# Minibinder design against a plant arsenate reductase

The target is a glutathione/glutaredoxin-dependent arsenate reductase from Streptophyta, the group that includes land plants.

Target sequence: MARRGVSYVSAAQLVSLARDPGVAIVDVRDEERSYDGHIAGSHHYASDTFADRMPDLAQVTAAKETLIFHCALSQVRGPTCARMFHDYLSDAKEDHELKNIMVLERGFNGWELSGRPVCRCKEAPCKGTCS

The site on the target centers on the loop from Cys71 to Val76 and the following helix, from Arg77 to Asp87. Nearby lie an acidic patch, Asp30 to Glu32, and the stretch from Ser47 to Asp52. The binder is a helical, 67-residue minibinder.

Starting binder sequence: NKKSKKELLRERNRRMRRNVIILASYHIEYTDDEEQKEFFEGLKERVKKMGDDESEDEIKRERLKRD

Backbone model:
């Protein structure tokens, strides 16, 4: 069951979760982020280089308890990268605090359609201070 | 010692093809949707036949059909 599926969170749930410093949002969209904006504070790990960047993501998020992945719709790229990262950490010998890997249901498009705020800063990583 | 723009693009194309194949393989393993399995198996075969000079835009167009 766990290997075939990922758990999902709604945009409303993510608003609450994003306030927790133990939570990180991982955006695996590719070029869409530069055109459509992003969720404030989210880390960009584009799907077309994700496999190569997993060691870096593991270091950046070593102190996090929850990661929430998303792409545009969370149908392919988001769930797939979440499963890849879960398996990467299971095979790695490094310590981590991660308890949950989840996916934002309906992705960035659902977030935007629900009227939630969109950040358009050019910073890498986004500092989460944009309006 | 510096790589040319052409060699940098070839390296990027190679890296993207590898990542697309890895992601497609993962999705095939975990999806219940037979149409998606067929699509991503086909994508893997098309990408394996691509050379380093073929543009990343073709890879992106094929992948974006299915997000």
């Amino acid at each position: 069951m766990a290997r075939r599926g990922v758990s999902y969170v709604s945009a409303a749930q993510l608003v609450s979760l994003a306030r927790d410093p133990g939570v990180a949002i991982v955006d695996v969209r590719d070029e869409e982020r530069s055109y459509d904006g992003h969720i404030a504070g989210s880390h960009h790990y584009a799907s077309d280089t994700f496999a190569d960047r997993m060691p870096d993501l593991a270091q950046v998020t070593a102190a996090k308890e929850t990661l929430i992945f998303h792409c545009a719709l969370s149908q392919v790229r988001g769930p797939t990268c979440a499963r890849m990262f879960h398996d990467y950490l299971s095979d790695a010998k490094e310590d981590h605090e991660l308890k949950n890997i989840m996916v934002l249901e309906r992705g960035f498009n659902g977030w935007e359609l629900s009227g939630r705020p969109v950040c358009r800063c050019k910073e890498a990583p986004c500092k989460g201070t944009c309006s | 010692n510096k790589k040319s723009k052409k060699e940098l693009l070839r390296e990027r194309n190679r890296r993207m093809r590898r990542n697309v194949i890895i992601l497609a393989s993962y999705h095939i393993e975990y999806t219940d949707d037979e149409e998606q399995k067929e699509f991503f198996e086909g994508l893997k075969e098309r990408v394996k036949k691509m050379g380093d000079d073929e543009s990343e835009d073709e890879i992106k167009r094929e992948r974006l059909k299915r997000d």

All structures and outcomes here are computed, and none has been measured in an experiment. Each step mutates the running best and is compared with it. Residues belong to the binder unless identified as the target's.

## 1. Ile59, Leu64 and Arg66

This step puts leucine in place of Ile59, arginine in place of Leu64 and tyrosine in place of Arg66. Leu64, in the third helix, only grazes target Arg77, and the other two have no lasting target contact.

The combination is predicted to be strongly beneficial and becomes the running best. Arg64 forms a salt bridge with target Glu31, Tyr66 rests against target Val76 and Arg77, and Leu59 stays clear of the interface. Charge pairing and added aromatic contact are plausible reasons, but no single mutation can be credited.

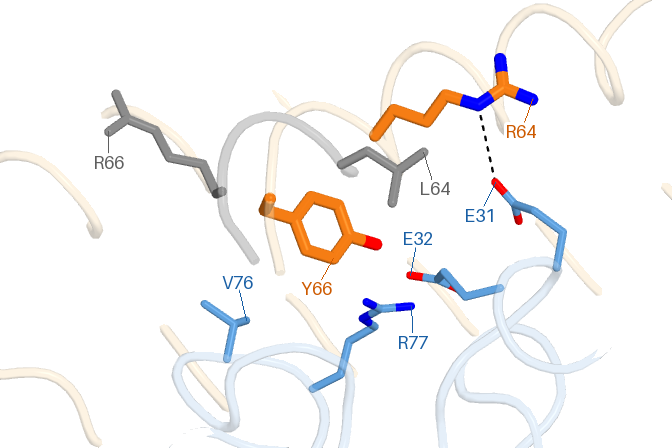
Arg64 and Tyr66 near target Glu31, Glu32, Val76 and Arg77, with old side chains gray, new ones orange and target residues blue. Throughout, dashed lines are the polar contacts of just the one model drawn; some don't hold up in repeat predictions, and the text doesn't count them.

## 2. Leu23

Phenylalanine goes in place of Leu23, a first-helix residue touching target Thr80.

The mutation is computed to be unfavorable and is dropped. The ring reaches target Val76, Arg77, Thr80 and Cys81, but Tyr26 loses target Thr80 and Tyr66 loses target Arg77. The extra bulk may displace its neighbors.

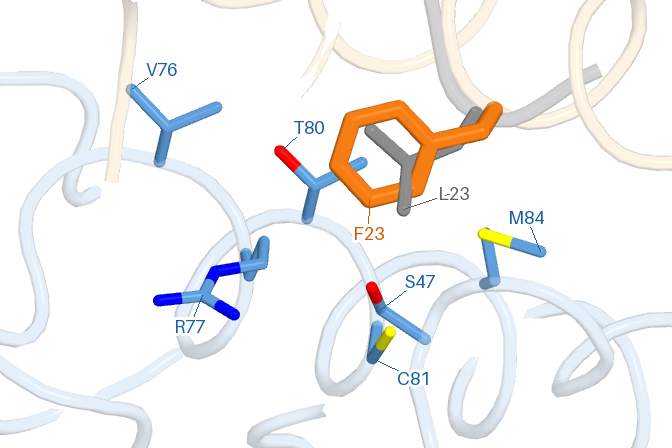
Phenylalanine in place of Leu23, near target Val76, Arg77, Thr80 and Cys81.

## 3. Arg18, His27 and Phe40

The mutations are alanine in place of Arg18, leucine in place of His27 and tyrosine in place of Phe40. Arg18 forms a salt bridge with target Asp52. His27 and Phe40 both touch target Val76, and His27 also hydrogen-bonds to target Thr80.

Together they are predicted to be strongly deleterious and are discarded. No reliable binding arrangement emerges, so the cause cannot be located.

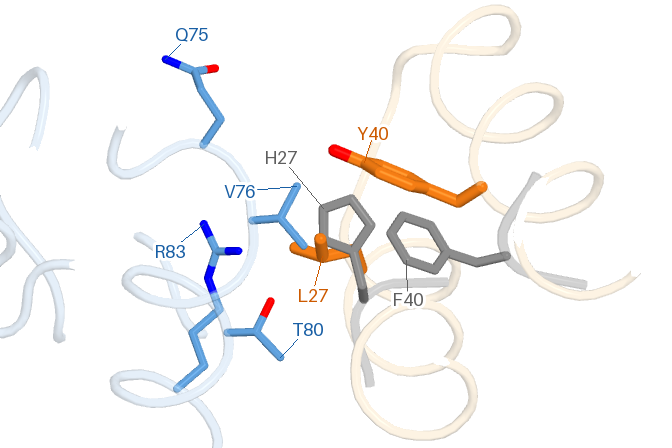
Leucine at 27 and tyrosine at 40, near target Gln75, Val76, Thr80 and Arg83.

## 4. Asn19

Tyrosine is tried in place of Asn19. This first-helix asparagine lies against target Asp48 and Thr49 and hydrogen-bonds to the backbone of target Ala51 and Asp52, as well as to the Asp52 side chain.

The result is computed to be highly unfavorable, and Asn19 stays. The variant cannot be placed with confidence. A large ring probably cannot reproduce the compact amide's hydrogen bonds.

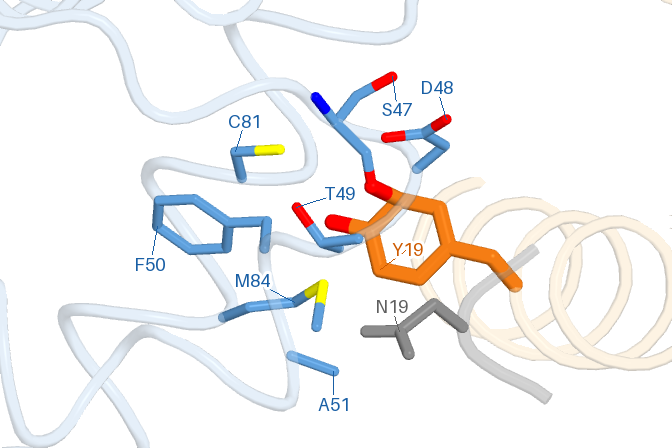
Tyrosine in place of Asn19, beside target Ser47 through Ala51.

## 5. Arg18, Asn19 and Asp67

Here lysine goes in place of Arg18, leucine in place of Asn19 and glutamate in place of Asp67. The first two both engage target Asp52. Asp67, the binder's last residue, hydrogen-bonds to the target backbone from Ala72 to Gln75 and forms a salt bridge with target Arg77.

This set is predicted to be strongly deleterious and is not kept. The complex has no dependable geometry. Two hydrogen-bond networks are altered at once, and either could be responsible.

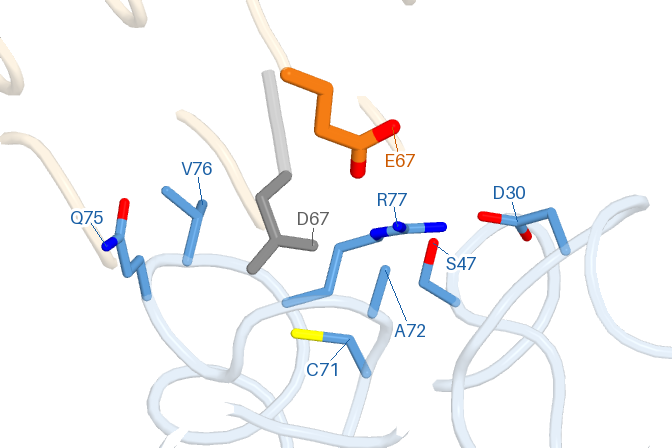
Glutamate in place of Asp67, overlaid on the earlier design's pose, near target Cys71, Ala72, Gln75 and Arg77.

## 6. Arg64

Phenylalanine in place of Arg64 changes the residue paired with target Glu31.

The mutation is computed to be highly unfavorable, so arginine remains. Phe64 finds no stable partner. Lys60 picks up target Glu31, but Arg63 loses it, and Tyr66 leaves target Val76 and Arg77. An uncharged ring seems ill suited to this acidic patch and may unsettle the binder's tail.

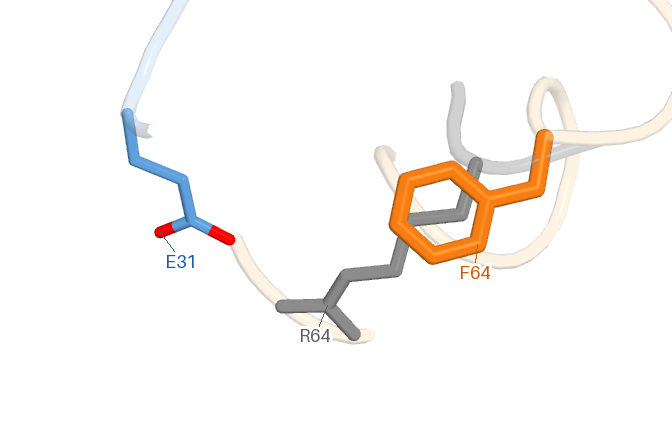
Phenylalanine in place of Arg64, with target Glu31.

## 7. Asn19

This step puts lysine in place of Asn19, whose amide sits between target Asp48 and Asp52.

Lysine is predicted to be strongly deleterious and is set aside. No trustworthy complex results. Although its charge complements the aspartates, its length and single amino group probably cannot match the hydrogen-bond geometry.

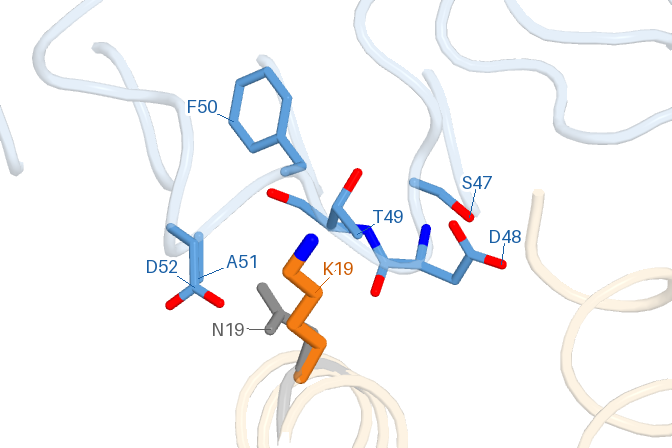
Lysine in place of Asn19, overlaid on the earlier design's pose, with target Ser47 through Asp52.

## 8. His27

Phenylalanine goes in place of His27, which touches target Val76 and hydrogen-bonds to target Thr80.

The mutation is predicted to be beneficial and joins the running best. Phe27 keeps the valine contact without the hydrogen bond, while Asn19 gains a bond to the backbone of target Phe50. A nonpolar ring likely suits the exposed valine better than a polar imidazole does.

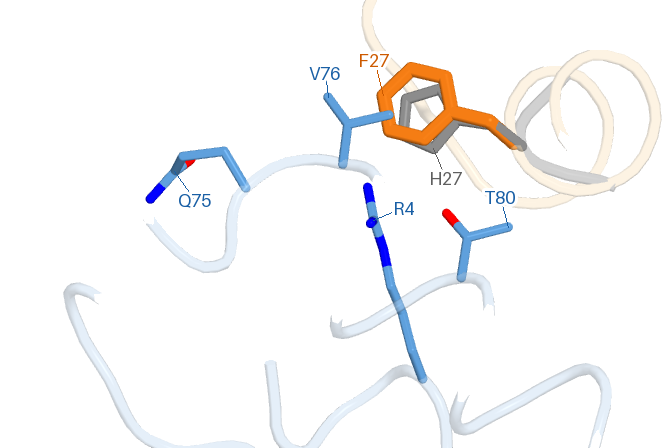
Phenylalanine in place of His27, near target Gln75, Val76 and Thr80.

## 9. Tyr30

Glutamate is tried in place of Tyr30, a first-helix residue leaning on target Arg83.

The exchange is predicted to be neutral, and tyrosine stays. Glu30 still touches the arginine and adds a salt bridge to it. That pairing may simply offset the lost aromatic surface.

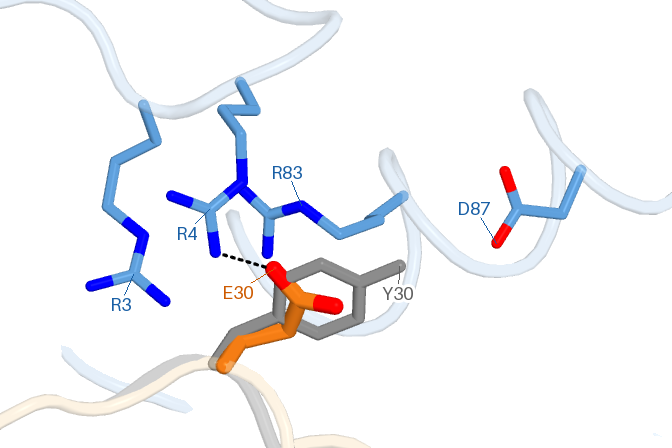
Glutamate in place of Tyr30, near target Arg4, Arg83 and Asp87.

## 10. Arg63

The mutation is asparagine in place of Arg63. This third-helix arginine forms a salt bridge with target Asp30, though it also lies near the like charge of target Arg77.

The change is computed to be highly unfavorable and is dropped. Asn63 only brushes target Asp30 and Ser47, and Tyr66 loses target Arg77. The arginine's reach and attraction to the acidic patch apparently outweigh any repulsion.

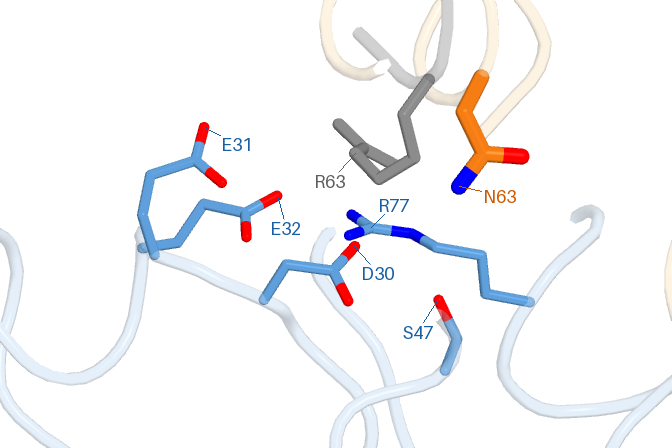
Asparagine in place of Arg63, near target Asp30, Glu31, Glu32 and Arg77.

## 11. Arg18

Glutamate in place of Arg18 reverses the charge of a residue salt-bridged to target Asp52.

The reversal is computed to be favorable and is carried forward. Glu18 itself has no persistent target contact. Instead, Arg15 takes over the salt bridge, Asn19 settles against target Asp52, and Val20 meets target Asp48. Glu18 may help orient Arg15, one helical turn away, although the contacts do not establish this.

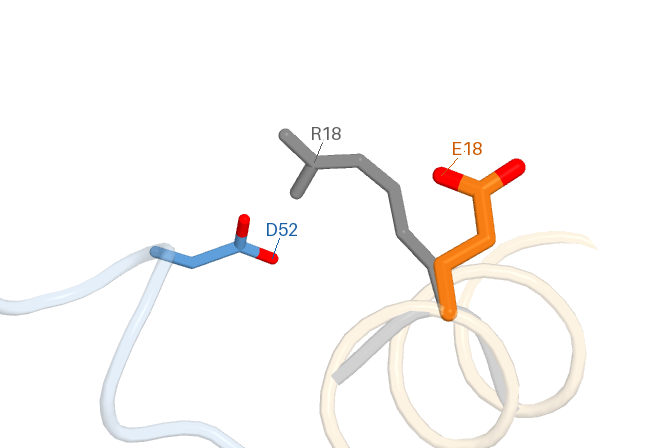
Glutamate in place of Arg18, with target Asp52.

## 12. Met16, Tyr30 and Gln36

This step combines phenylalanine in place of Met16, arginine in place of Tyr30 and phenylalanine in place of Gln36. Met16 touches target Asp48, Tyr30 touches target Arg83, and Gln36, in the second helix, skims target Val76.

The trio is predicted to be strongly deleterious and is discarded. Its placement on the target is uncertain. Repulsion between Arg30 and target Arg83 is one possible cause, and crowding by either new ring is another.

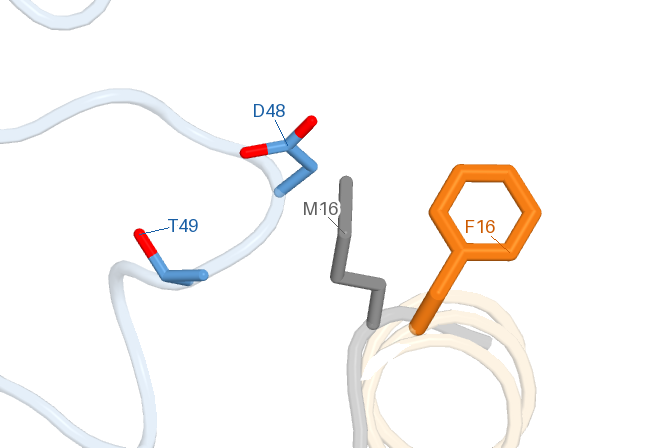
Phenylalanine in place of Met16, overlaid on the earlier design's pose, near target Asp48 and Thr49.

## 13. Asp32

Tyrosine goes in place of Asp32, a loop residue with no regular target contact.

The effect is predicted to be neutral, leaving the running best unchanged. Tyr32 also stays out of the interface, which probably explains the indifference.

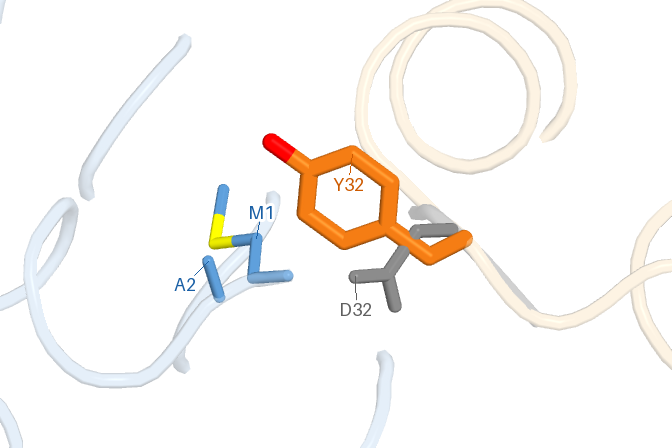
Tyrosine in place of Asp32, with target Met1 and Ala2.

## 14. Tyr26, Tyr30 and Asp67

The mutations are leucine in place of Tyr26, phenylalanine in place of Tyr30 and asparagine in place of Asp67. Tyr26 covers target Thr80, Arg83 and Met84 and hydrogen-bonds to target Asp87. Tyr30 touches target Arg83, while Asp67 engages the target from Ala72 to Arg77.

The combination is computed to be highly unfavorable and is not kept. No credible docking remains. Losing the ring and hydroxyl of Tyr26 or the side-chain charge of Asp67 could account for this, but the effects cannot be separated.

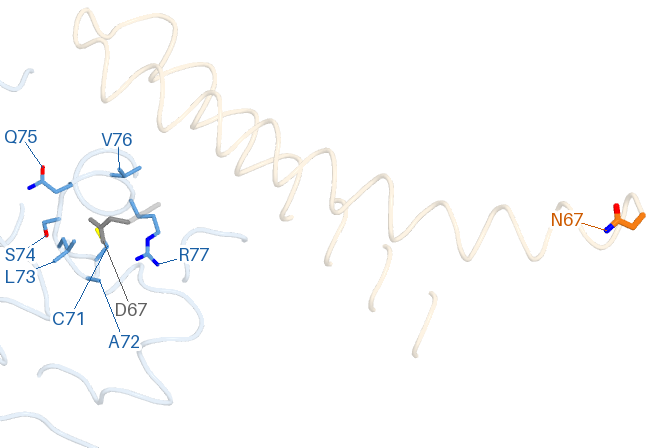
Asparagine in place of Asp67, overlaid on the earlier design's pose, with target Cys71 through Arg77.

## 15. Asn19

Glutamine in place of Asn19 adds a methylene to the side chain that hydrogen-bonds to target Ala51 and Asp52.

This mutation is predicted to be strongly deleterious, so asparagine stays. Gln19 bonds to the backbone of target Phe50 and Ala51 but loses the hydrogen bonds to target Asp52, and Val20 leaves target Asp48. The site appears to select for length as well as amide chemistry.

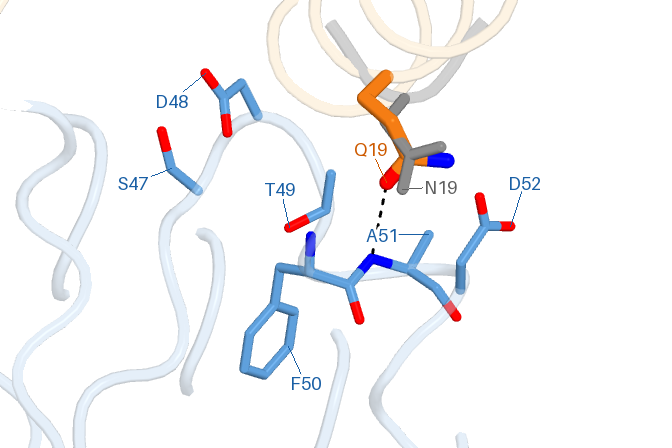
Glutamine in place of Asn19, with target Ser47 through Asp52.

## 16. Arg63

Glutamine is tried in place of Arg63, which now forms salt bridges with target Asp30, Glu31 and Glu32.

The outcome is computed to be highly unfavorable, and Arg63 is retained. Gln63 manages a hydrogen bond to target Asp30, and Lys60 pairs with target Glu31. As with asparagine, a neutral amide seems a poor substitute for a cation among these carboxylates.

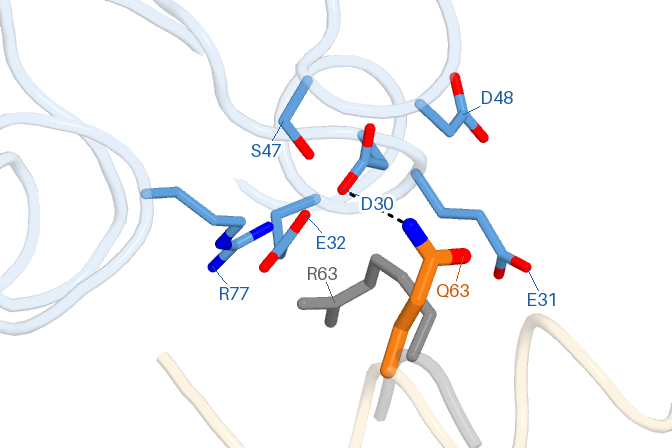
Glutamine in place of Arg63, near target Asp30, Glu31, Glu32 and Arg77.

## 17. Asn19

Leucine in place of Asn19 is now tested alone, at the position touching target Asp48, Thr49, Ala51 and Asp52.

It is predicted to be strongly deleterious and is dropped. The binder has no well-defined placement. Leucine resembles asparagine in size, but its side chain cannot hydrogen-bond, which is the likely problem. This mutation alone might therefore explain step 5.

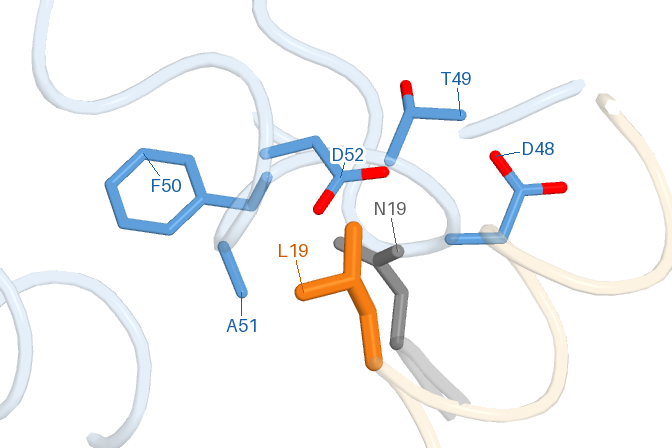
Leucine in place of Asn19, overlaid on the earlier design's pose, with target Asp48 through Asp52.

## 18. Arg64

Lysine goes in place of Arg64, the salt-bridge partner of target Glu31.

The swap is predicted to be neutral, and arginine stays. Lys64 touches target Glu31 without a salt bridge. Given the phenylalanine result, a flexible, positive side chain may matter more than the exact pairing.

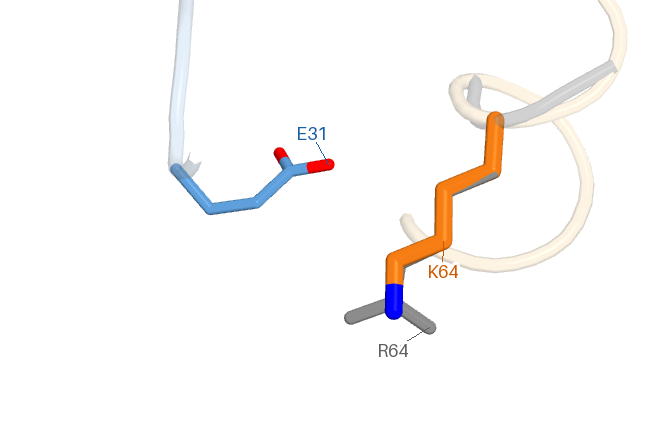
Lysine in place of Arg64, with target Glu31.

## The resulting design

The overall best is the design from step 11, which carries Glu18, Phe27, Leu59, Arg64 and Tyr66. Its interface is confidently modelled and is computed to be far more favorable than that of the starting binder.

Final binder sequence: NKKSKKELLRERNRRMRENVIILASYFIEYTDDEEQKEFFEGLKERVKKMGDDESEDELKRERRKYD

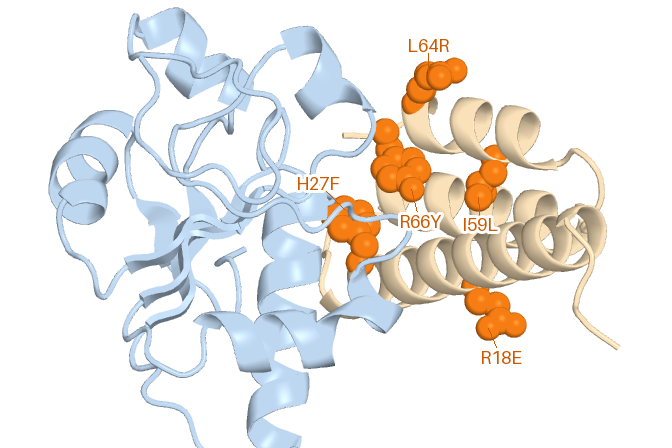
The final complex, with the target pale blue, the binder pale orange and side chains that differ from the start as orange spheres.

## What this target wants from a binder

The predictions favor asparagine at position 19, hydrogen-bonded to target Ala51 and Asp52, and every longer, bulkier or nonpolar replacement tried fares much worse. Beside it, they prefer glutamate to arginine at 18, with Arg15 pairing with target Asp52.

At the target's Asp30 to Glu32 patch, the predictions favor positive charge: arginine at 63, and arginine or lysine at 64. Neutral amides at 63 and phenylalanine at 64 are best avoided.

Around target Val76 and Thr80, they favor nonpolar side chains of suitable size, with phenylalanine over histidine at 27 but leucine over phenylalanine at 23. Phe40 and Tyr66 also cover that valine. Facing target Arg83, position 30 accepts tyrosine or glutamate.

Tyr26 spans the target helix from Thr80 to Asp87, and Asp67 fits the target's Ala72 to Arg77 segment, where backbone amides and an arginine suit a carboxylate. Neither is mutated alone, so the case for keeping them rests mainly on their modelled contacts.